# Fitting a minibinder to the face of a cupin sheet

A β-sheet rich in threonine poses an awkward chemical problem. Its hydroxyl groups need hydrogen-bond partners, while the methyl groups and hydrophobic side chains among them need close, nonpolar cover. The target here, a quercetin dioxygenase-like cupin family protein from Actinomycetes, presents such a surface to an 82-residue minibinder.

Target sequence: MPLWKGEHGGEARLMLTTTGPAPTEVRRWTLEPGEEYPSHPHQADVVETVSVTAGRMTLVVDGTEYPVGAGQTAAFRGDVTHTYRGAGDDTCHLIMTVHLPPGPTTTT

Starting binder: SRRRQLMEILNYLSKEKGEKDVAAGFLTYLLLDELVGDEEIFKLFNIKVEKKDDVIILTMDYDKLSKEQKKKMIKKAKEEAQ

All structures and binding outcomes here are computed predictions, not measurements.

The binder lays helices 1 and 2 across the sheet, and its strand 2 pairs with the backbone of target Gly71, Thr73 and Ala75. Each variant is built on, and compared with, the working design, meaning the best so far. Residues belong to the binder unless labelled as the target's.

## The helices across the sheet

D21S/L32P alters helix 2, where Asp21 forms a salt bridge with target Arg28 and touches target Ile95, and Leu32 rests on target Thr49 and His99. The variant is predicted to bind worse. Serine loses the bridge, and proline makes no lasting contact. Proline also lacks the backbone NH that a helix uses, so either swap could be responsible.

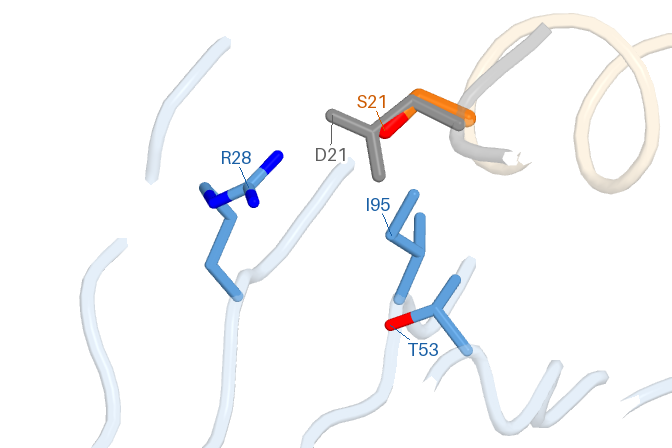
D21S beside target Arg28, Thr53 and Ile95, with the old side chain gray, the new one orange and target residues blue. Here and below, any dashes link polar atoms that lie close in one sampled model; a bond that most other predictions lack is treated as absent in the text.

In Q5N/L13Y/D21E, the acid at 21 grows longer and helix 1 changes too. Gln5 lies against target Thr18 and hydrogen-bonds to the backbone of target Thr19 and Ala22, while Leu13 grazes target Arg28 and Ile95. Predicted binding is about the same, so the starting design stays. Asn5 bonds to target Thr18 and Ala22, Tyr13 meets target Ile95, and Glu21 keeps the bridge, but Lys20 leaves target Thr53. Gains and losses may cancel.

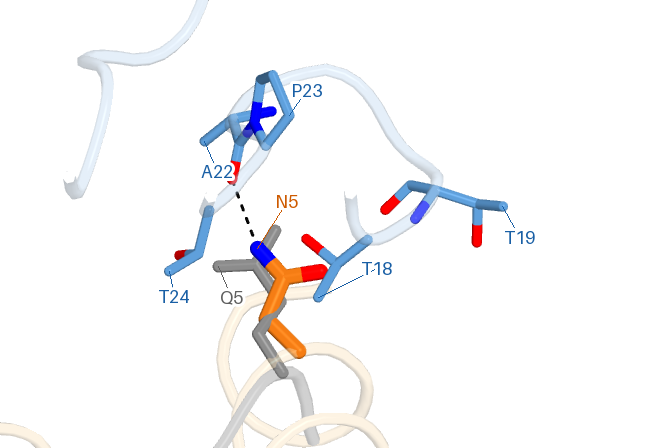
Q5N near target Thr18, Thr19 and Ala22.

I9V/D21E combines the longer acid with a trim to Ile9, which sits on target Thr24 and Val26. The pair is predicted to improve binding and becomes the working design. Both new residues keep their predecessors' partners, while Gln5 now touches target Ala22 without bonding to it. A smaller branched side chain may seat more easily, or glutamate may reach the arginine more comfortably; the contacts do not say which.

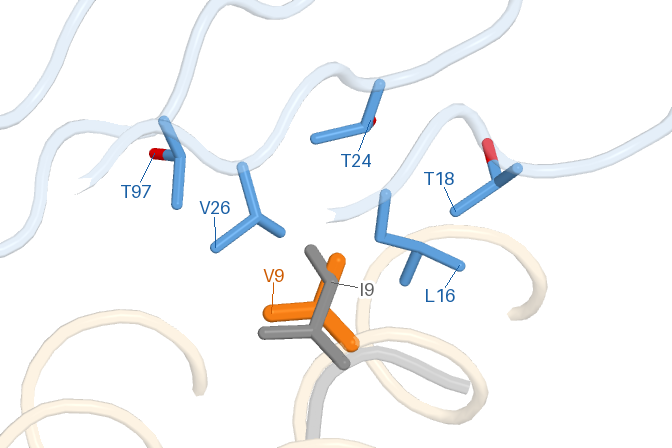
I9V facing target Thr24 and Val26.

Q5K/L6I/K76I replaces Gln5, now bonded to target Thr18 and Thr19, along with Leu6, which brushes target His99, and Lys76, outside the interface. This combination is predicted to be harmful. Lys5 bonds to the backbone of target Ala22 but gives up glutamine's bonds. An amide can both donate and accept hydrogen bonds, which may suit this loop better than lysine, a donor only.

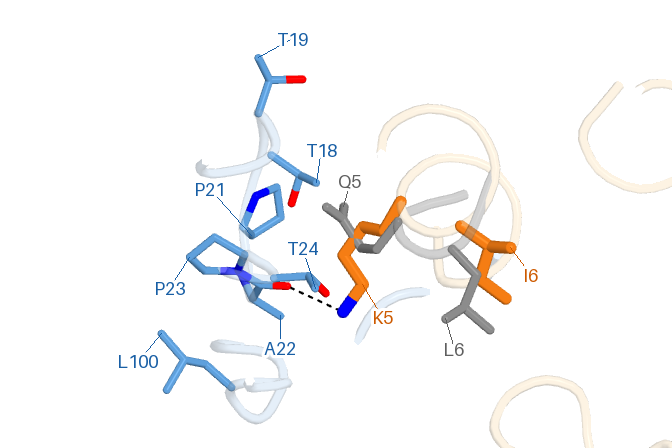
Q5K and L6I with target Thr18, Ala22 and Leu100.

R2E/E21F/I56M involves Arg2, at the fringe of target Val47; Glu21, the partner of target Arg28; and Ile56, whose backbone pairs with target Ala75. The swaps are predicted to impair binding. Met56 preserves the pairing, but Phe21 can only lean on target Arg28 and Ile95, and Glu8 loses its bonds to target Thr19. Glu16 takes up a bridge to the arginine, apparently without making up for the losses.

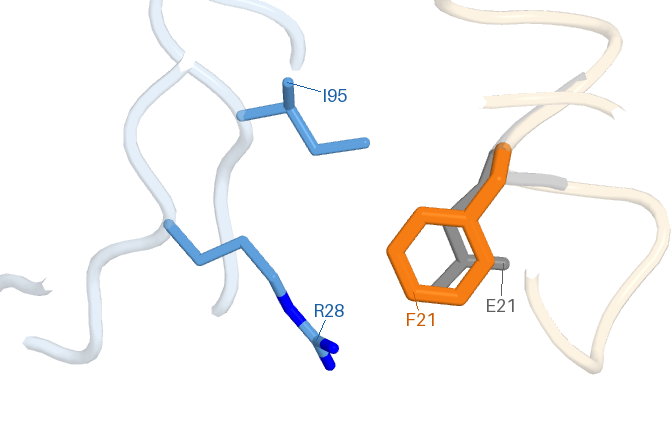
E21F against target Arg28 and Ile95.

With R4K/L13Y, the outgoing residues contribute little contact: Arg4 has no stable partner, and Leu13 skims target Ile95. Worse binding is predicted. Tyr13 engages that isoleucine more fully, yet Lys20 comes away from target Thr53, as in the earlier tyrosine variant. The ring may nudge helix 2, a cost that the accompanying swaps could have masked before.

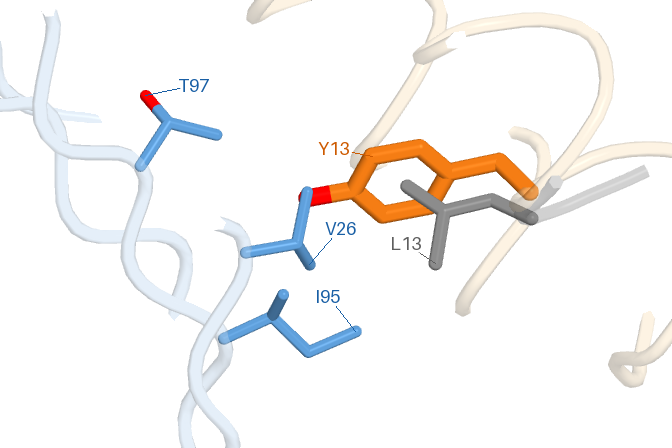
L13Y near target Val26, Ile95 and Thr97.

## The loops and the middle of the sheet

E34G/D54E changes two loops. Glu34 is free of the target, whereas Asp54 lies on target Val61 and Tyr66 and bonds to the tyrosine through its backbone. Both swaps together are predicted to be harmless, but are not kept. Glu54 holds the same contacts, with its charge close to target Asp62. This edge seems to accommodate either acid.

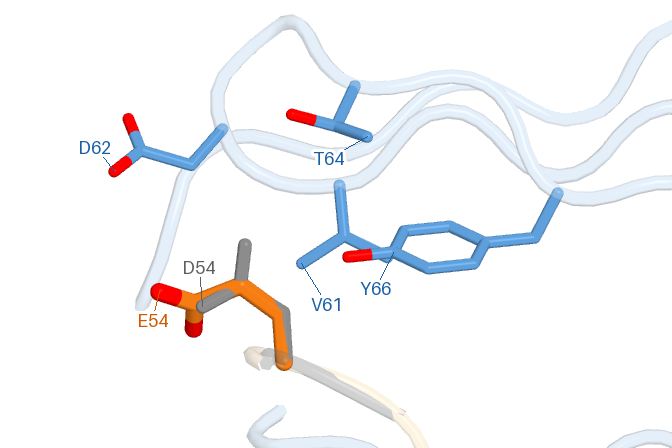
D54E beside target Val61, Asp62 and Tyr66.

L27F/E50V enlarges Leu27, which covers target Thr73, and replaces Glu50, in glancing contact with target Gln72. The result is predicted to bind worse. Phe27 still meets target Thr73, but Thr28 loses its hydrogen bond to target Ser51, and Asp54 leaves target Val61. Perhaps the rigid ring disturbs the seating of helix 2, though Val50, out of contact, may share the blame.

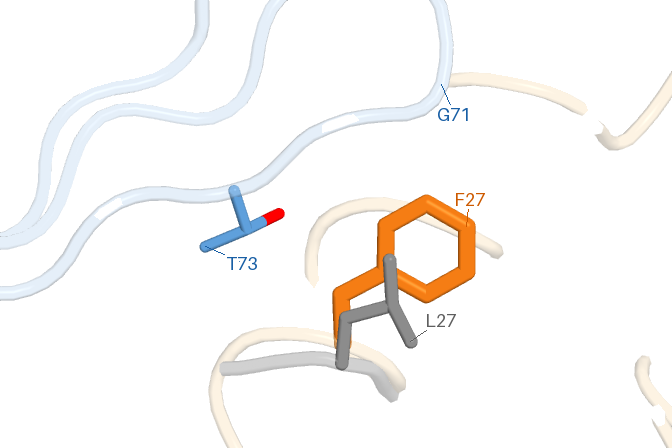
L27F next to target Gly71 and Thr73.

Q5K/Y12I/T28A changes Gln5 at the target loop, Tyr12 over target Met15 and Leu16, and Thr28, which touches target Thr49 and bonds to target Ser51. The set is predicted to be very damaging. Ile12 reaches only target Leu16, Ala28 has no hydroxyl to offer, and Lys5 again forfeits glutamine's bonds. Val9 also leaves target Thr24. Loosening both helices at once probably explains the size of the drop.

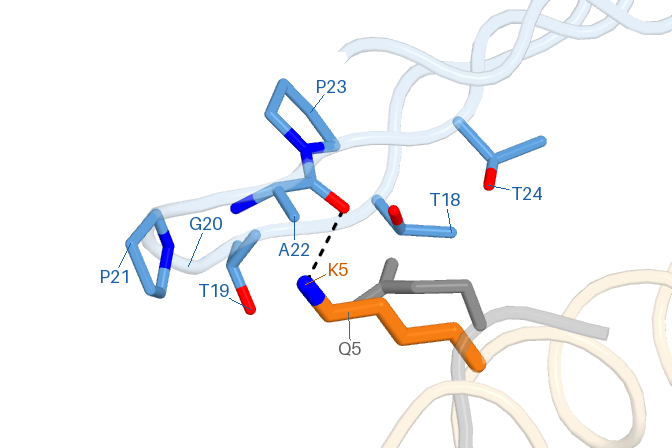
Q5K along target residues Thr18 to Thr24.

L27F/K52Q revisits the leucine over target Thr73, this time with Lys52, which lies along target Tyr66. Binding is predicted to be far worse. Both replacements make only faint contact, and Asp54 loses its hold on target Val61 and Tyr66. Phenylalanine at 27 now looks doubtful in two settings, although the loosened loop may account for the larger loss here.

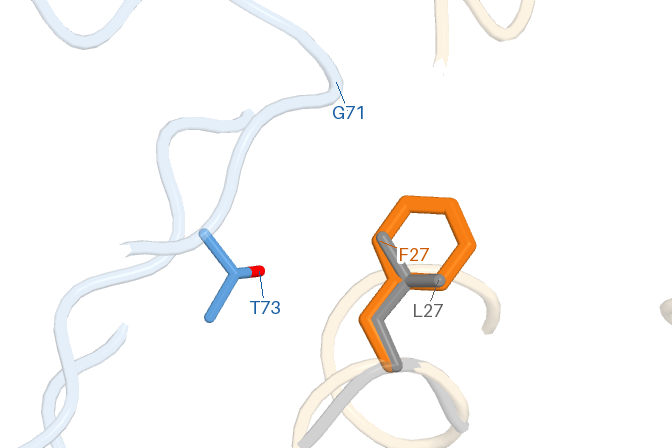
L27F with target Gly71 and Thr73.

K20L/T28S replaces the lysine resting on target Thr53 and takes a methyl group from Thr28, beside target Thr49 and Ser51. It is predicted to impair binding severely. The contacts do not explain this: Leu20 keeps its partner, and Ser28 bonds to both target Thr49 and Ser51. Threonine's methyl may fill a small gap and orient the hydroxyl, or the charge at 20 may matter.

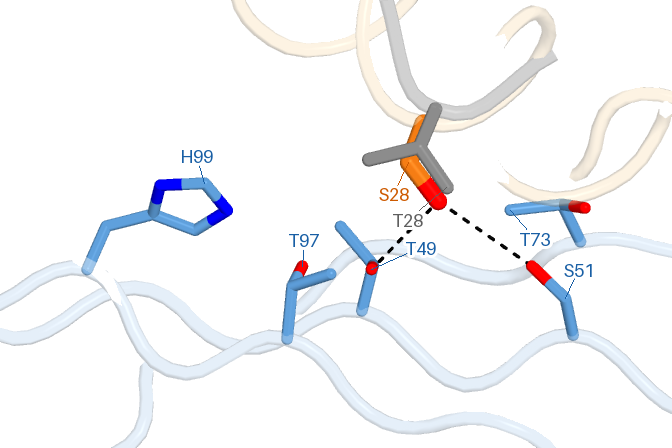
T28S among target Thr49, Ser51 and Thr73.

## Helix 1 and its neighbours

L6A/K17L exchanges two peripheral residues, Leu6 just touching target His99 and Lys17 just touching target Met15. The pair is predicted to be damaging. Neither new residue holds a contact, and on helix 2, Lys20 and Leu32 part from target Thr53 and Thr49, respectively. Residues at the rim may help position those that do the packing.

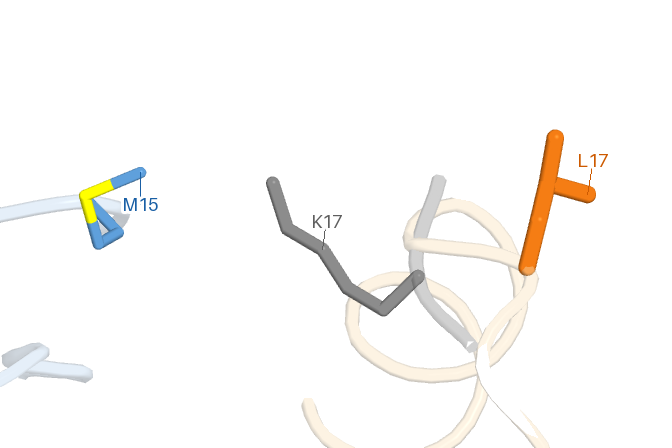
K17L near target Met15.

In E8K/V9H, the starting points are Glu8, which touches target Thr18 and bonds to target Thr19, and Val9, on target Thr24 and Val26. This variant is predicted to bind much worse. Lys8 disengages, and His9 retains only target Val26. Lysine cannot accept hydrogen bonds as a carboxylate does, and histidine is plausibly too large and polar for valine's place.

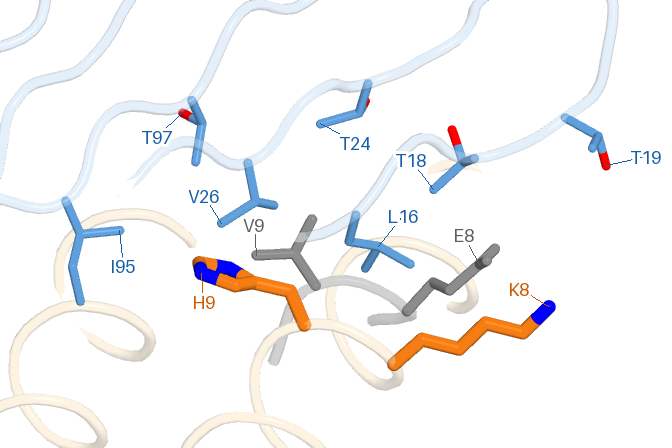
E8K and V9H with target Thr18, Thr19, Thr24 and Val26.

Q5T/L6Q/T28L alters the loop-binding Gln5, Leu6 near target His99, and Thr28, the partner of target Ser51. These swaps are predicted to be very harmful. Thr5 touches target Thr18 without bonding, and Gln6 finds no partner. Leu28 spreads over target Thr49, Thr73 and Thr97 but cannot bond to the serine. Broader hydrophobic contact seems a poor exchange for the lost polar pairings.

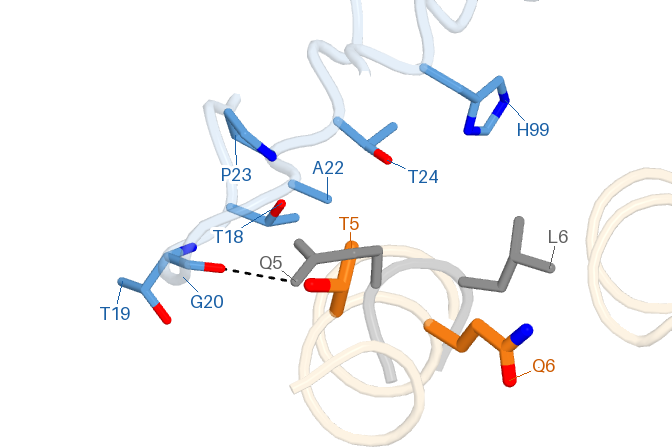
Q5T and L6Q near target Thr18, Thr19 and His99.

## The strand edge and the adjoining face

K52N/I56R/T59R works along the edge, where Lys52 meets target Tyr66, Ile56 pairs with target Ala75, and Thr59 bonds to target Gln72. The changes are predicted to be tolerated, with no gain to carry forward. Asn52 bonds to the tyrosine, and Arg59 keeps target Gln72 while adding a bond to the backbone of target Pro67, but Asp54 loses its contacts. Arg56 maintains the pairing, probably because it depends on backbone atoms.

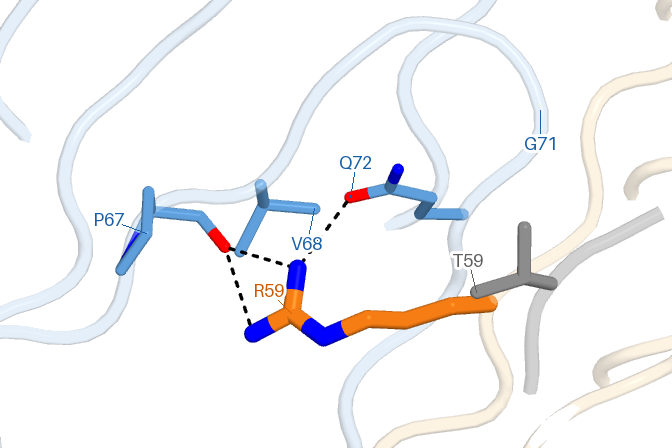
T59R beside target Pro67, Gly71 and Gln72.

Q5H/V55W puts rings in place of Gln5, at target Thr18 and Thr19, and Val55, nestled among target Leu59, Val61, Tyr66 and Ala74. The prediction is for worse binding. His5 makes extensive loop contacts, but Trp55 trades target Leu59 and Ala74 for target Asp62 and Val80. The whole binder shifts, and Glu8 and Tyr12 lose their links to target Thr19 and Met15. Tryptophan may simply be too big for valine's hollow.

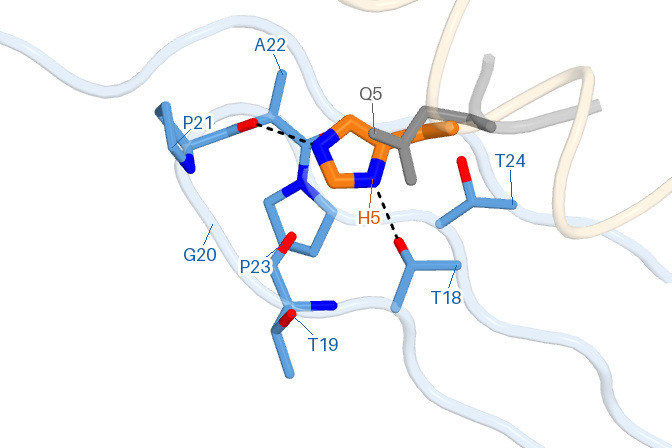
Q5H along target residues Thr18 to Thr24.

L13I/A24L/L31K concerns Leu13, grazing target Ile95; Ala24, lightly touching target Ser51, Thr53, Thr73 and Ile95; and Leu31, seated on target Thr73 and Ala75. It is predicted to bind far worse. Ile13 only brushes target Arg28, Leu24 presses on target Thr73, and Lys31 disengages. Val9 and Lys20 lose contacts as well. Crowding at 24 and a charge on a hydrophobic patch at 31 are both plausible causes.

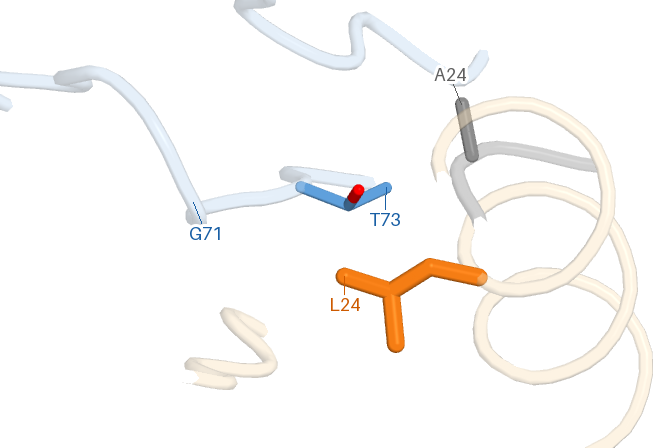
A24L by target Gly71 and Thr73, with the old binder laid onto the new pose.

K52R/D54N makes conservative changes to two residues on target Tyr66, of which Asp54 also touches target Val61. The effect on binding is predicted to be neutral, and the working design stands. Both replacements keep the packing, although the backbone bond from 54 disappears. A negative charge there appears unnecessary.

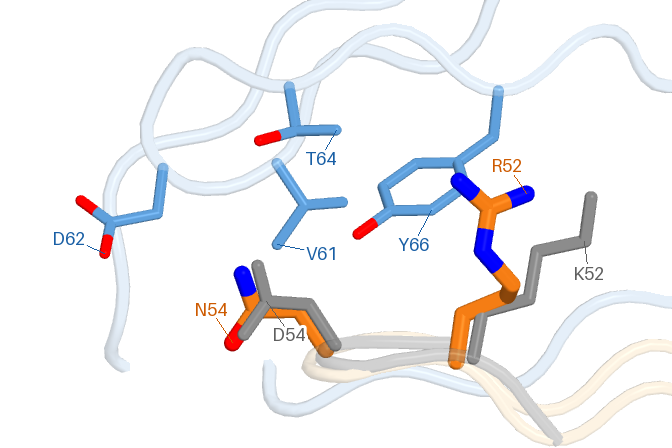
K52R and D54N around target Val61, Asp62 and Tyr66.

## The target loop around Thr18

Q5N/M7K/L44K shortens Gln5, which bonds to target Thr18 and Thr19 and touches target Ala22, and replaces Met7 and Leu44, neither in steady contact. The combination is predicted to be advantageous and becomes the working design. Asn5 bonds to target Thr18 and the backbone of target Ala22 and reaches target Thr24, while Glu8 loses its bonds to target Thr19. The shorter amide may fit more snugly. However, Q5N also appeared in a neutral variant, and the lysines, though clear of the target, may contribute.

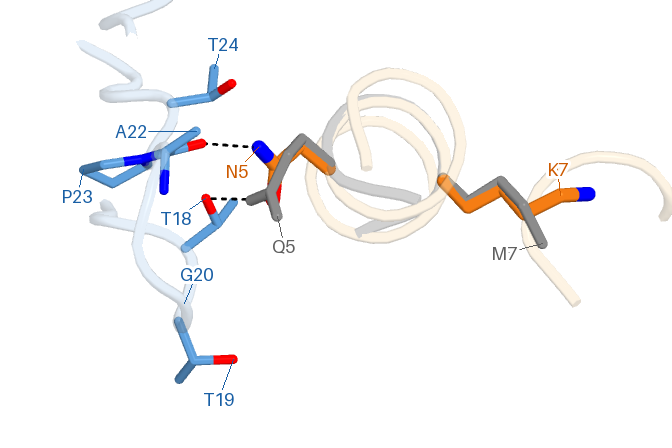
Q5N and M7K with target Thr18, Ala22 and Thr24.

## What this target wants

The best design carries Q5N/M7K/I9V/D21E/L44K. It is predicted to bind far better than the start, with a confidently modelled interface.

Final binder: SRRRNLKEVLNYLSKEKGEKEVAAGFLTYLLLDELVGDEEIFKKFNIKVEKKDDVIILTMDYDKLSKEQKKKMIKKAKEEAQ

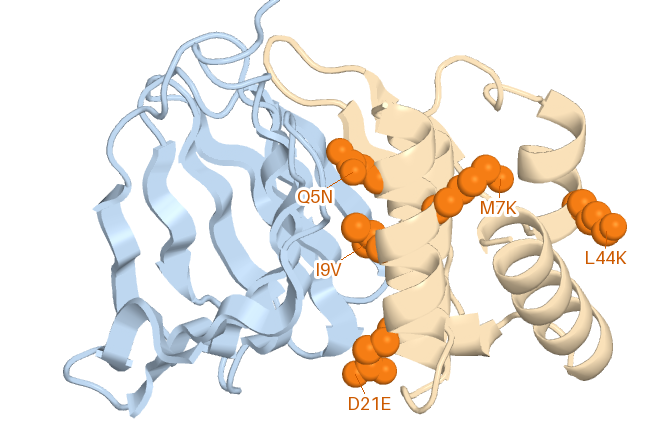
The final complex, with the target pale blue, the binder pale orange and side chains that differ from the start as orange spheres.

Because swaps came in groups, preferences at single positions are inferences. On helix 1, the predictions favor an amide at 5 for the target's Thr18 loop, a compact hydrophobe at 9, and tyrosine at 12 over target Met15 and Leu16, with Glu8 retained. On helix 2, they favor an acid at 21 facing target Arg28, threonine at 28 for target Thr49 and Ser51, and leucines at 27, 31 and 32, alongside Lys20 and a small Ala24.

At the edge, the modelled interface rests on Val55 in its hydrophobic hollow and on backbone pairing through 56, 58 and 60, with some side-chain freedom at 52, 54, 56 and 59. The predictions argue against lysine at 5, 8 or 31, proline at 32, and extra bulk at 13, 24, 27 or 55. Above all, they favor keeping Thr28, since every variant that replaces it is predicted to bind far worse.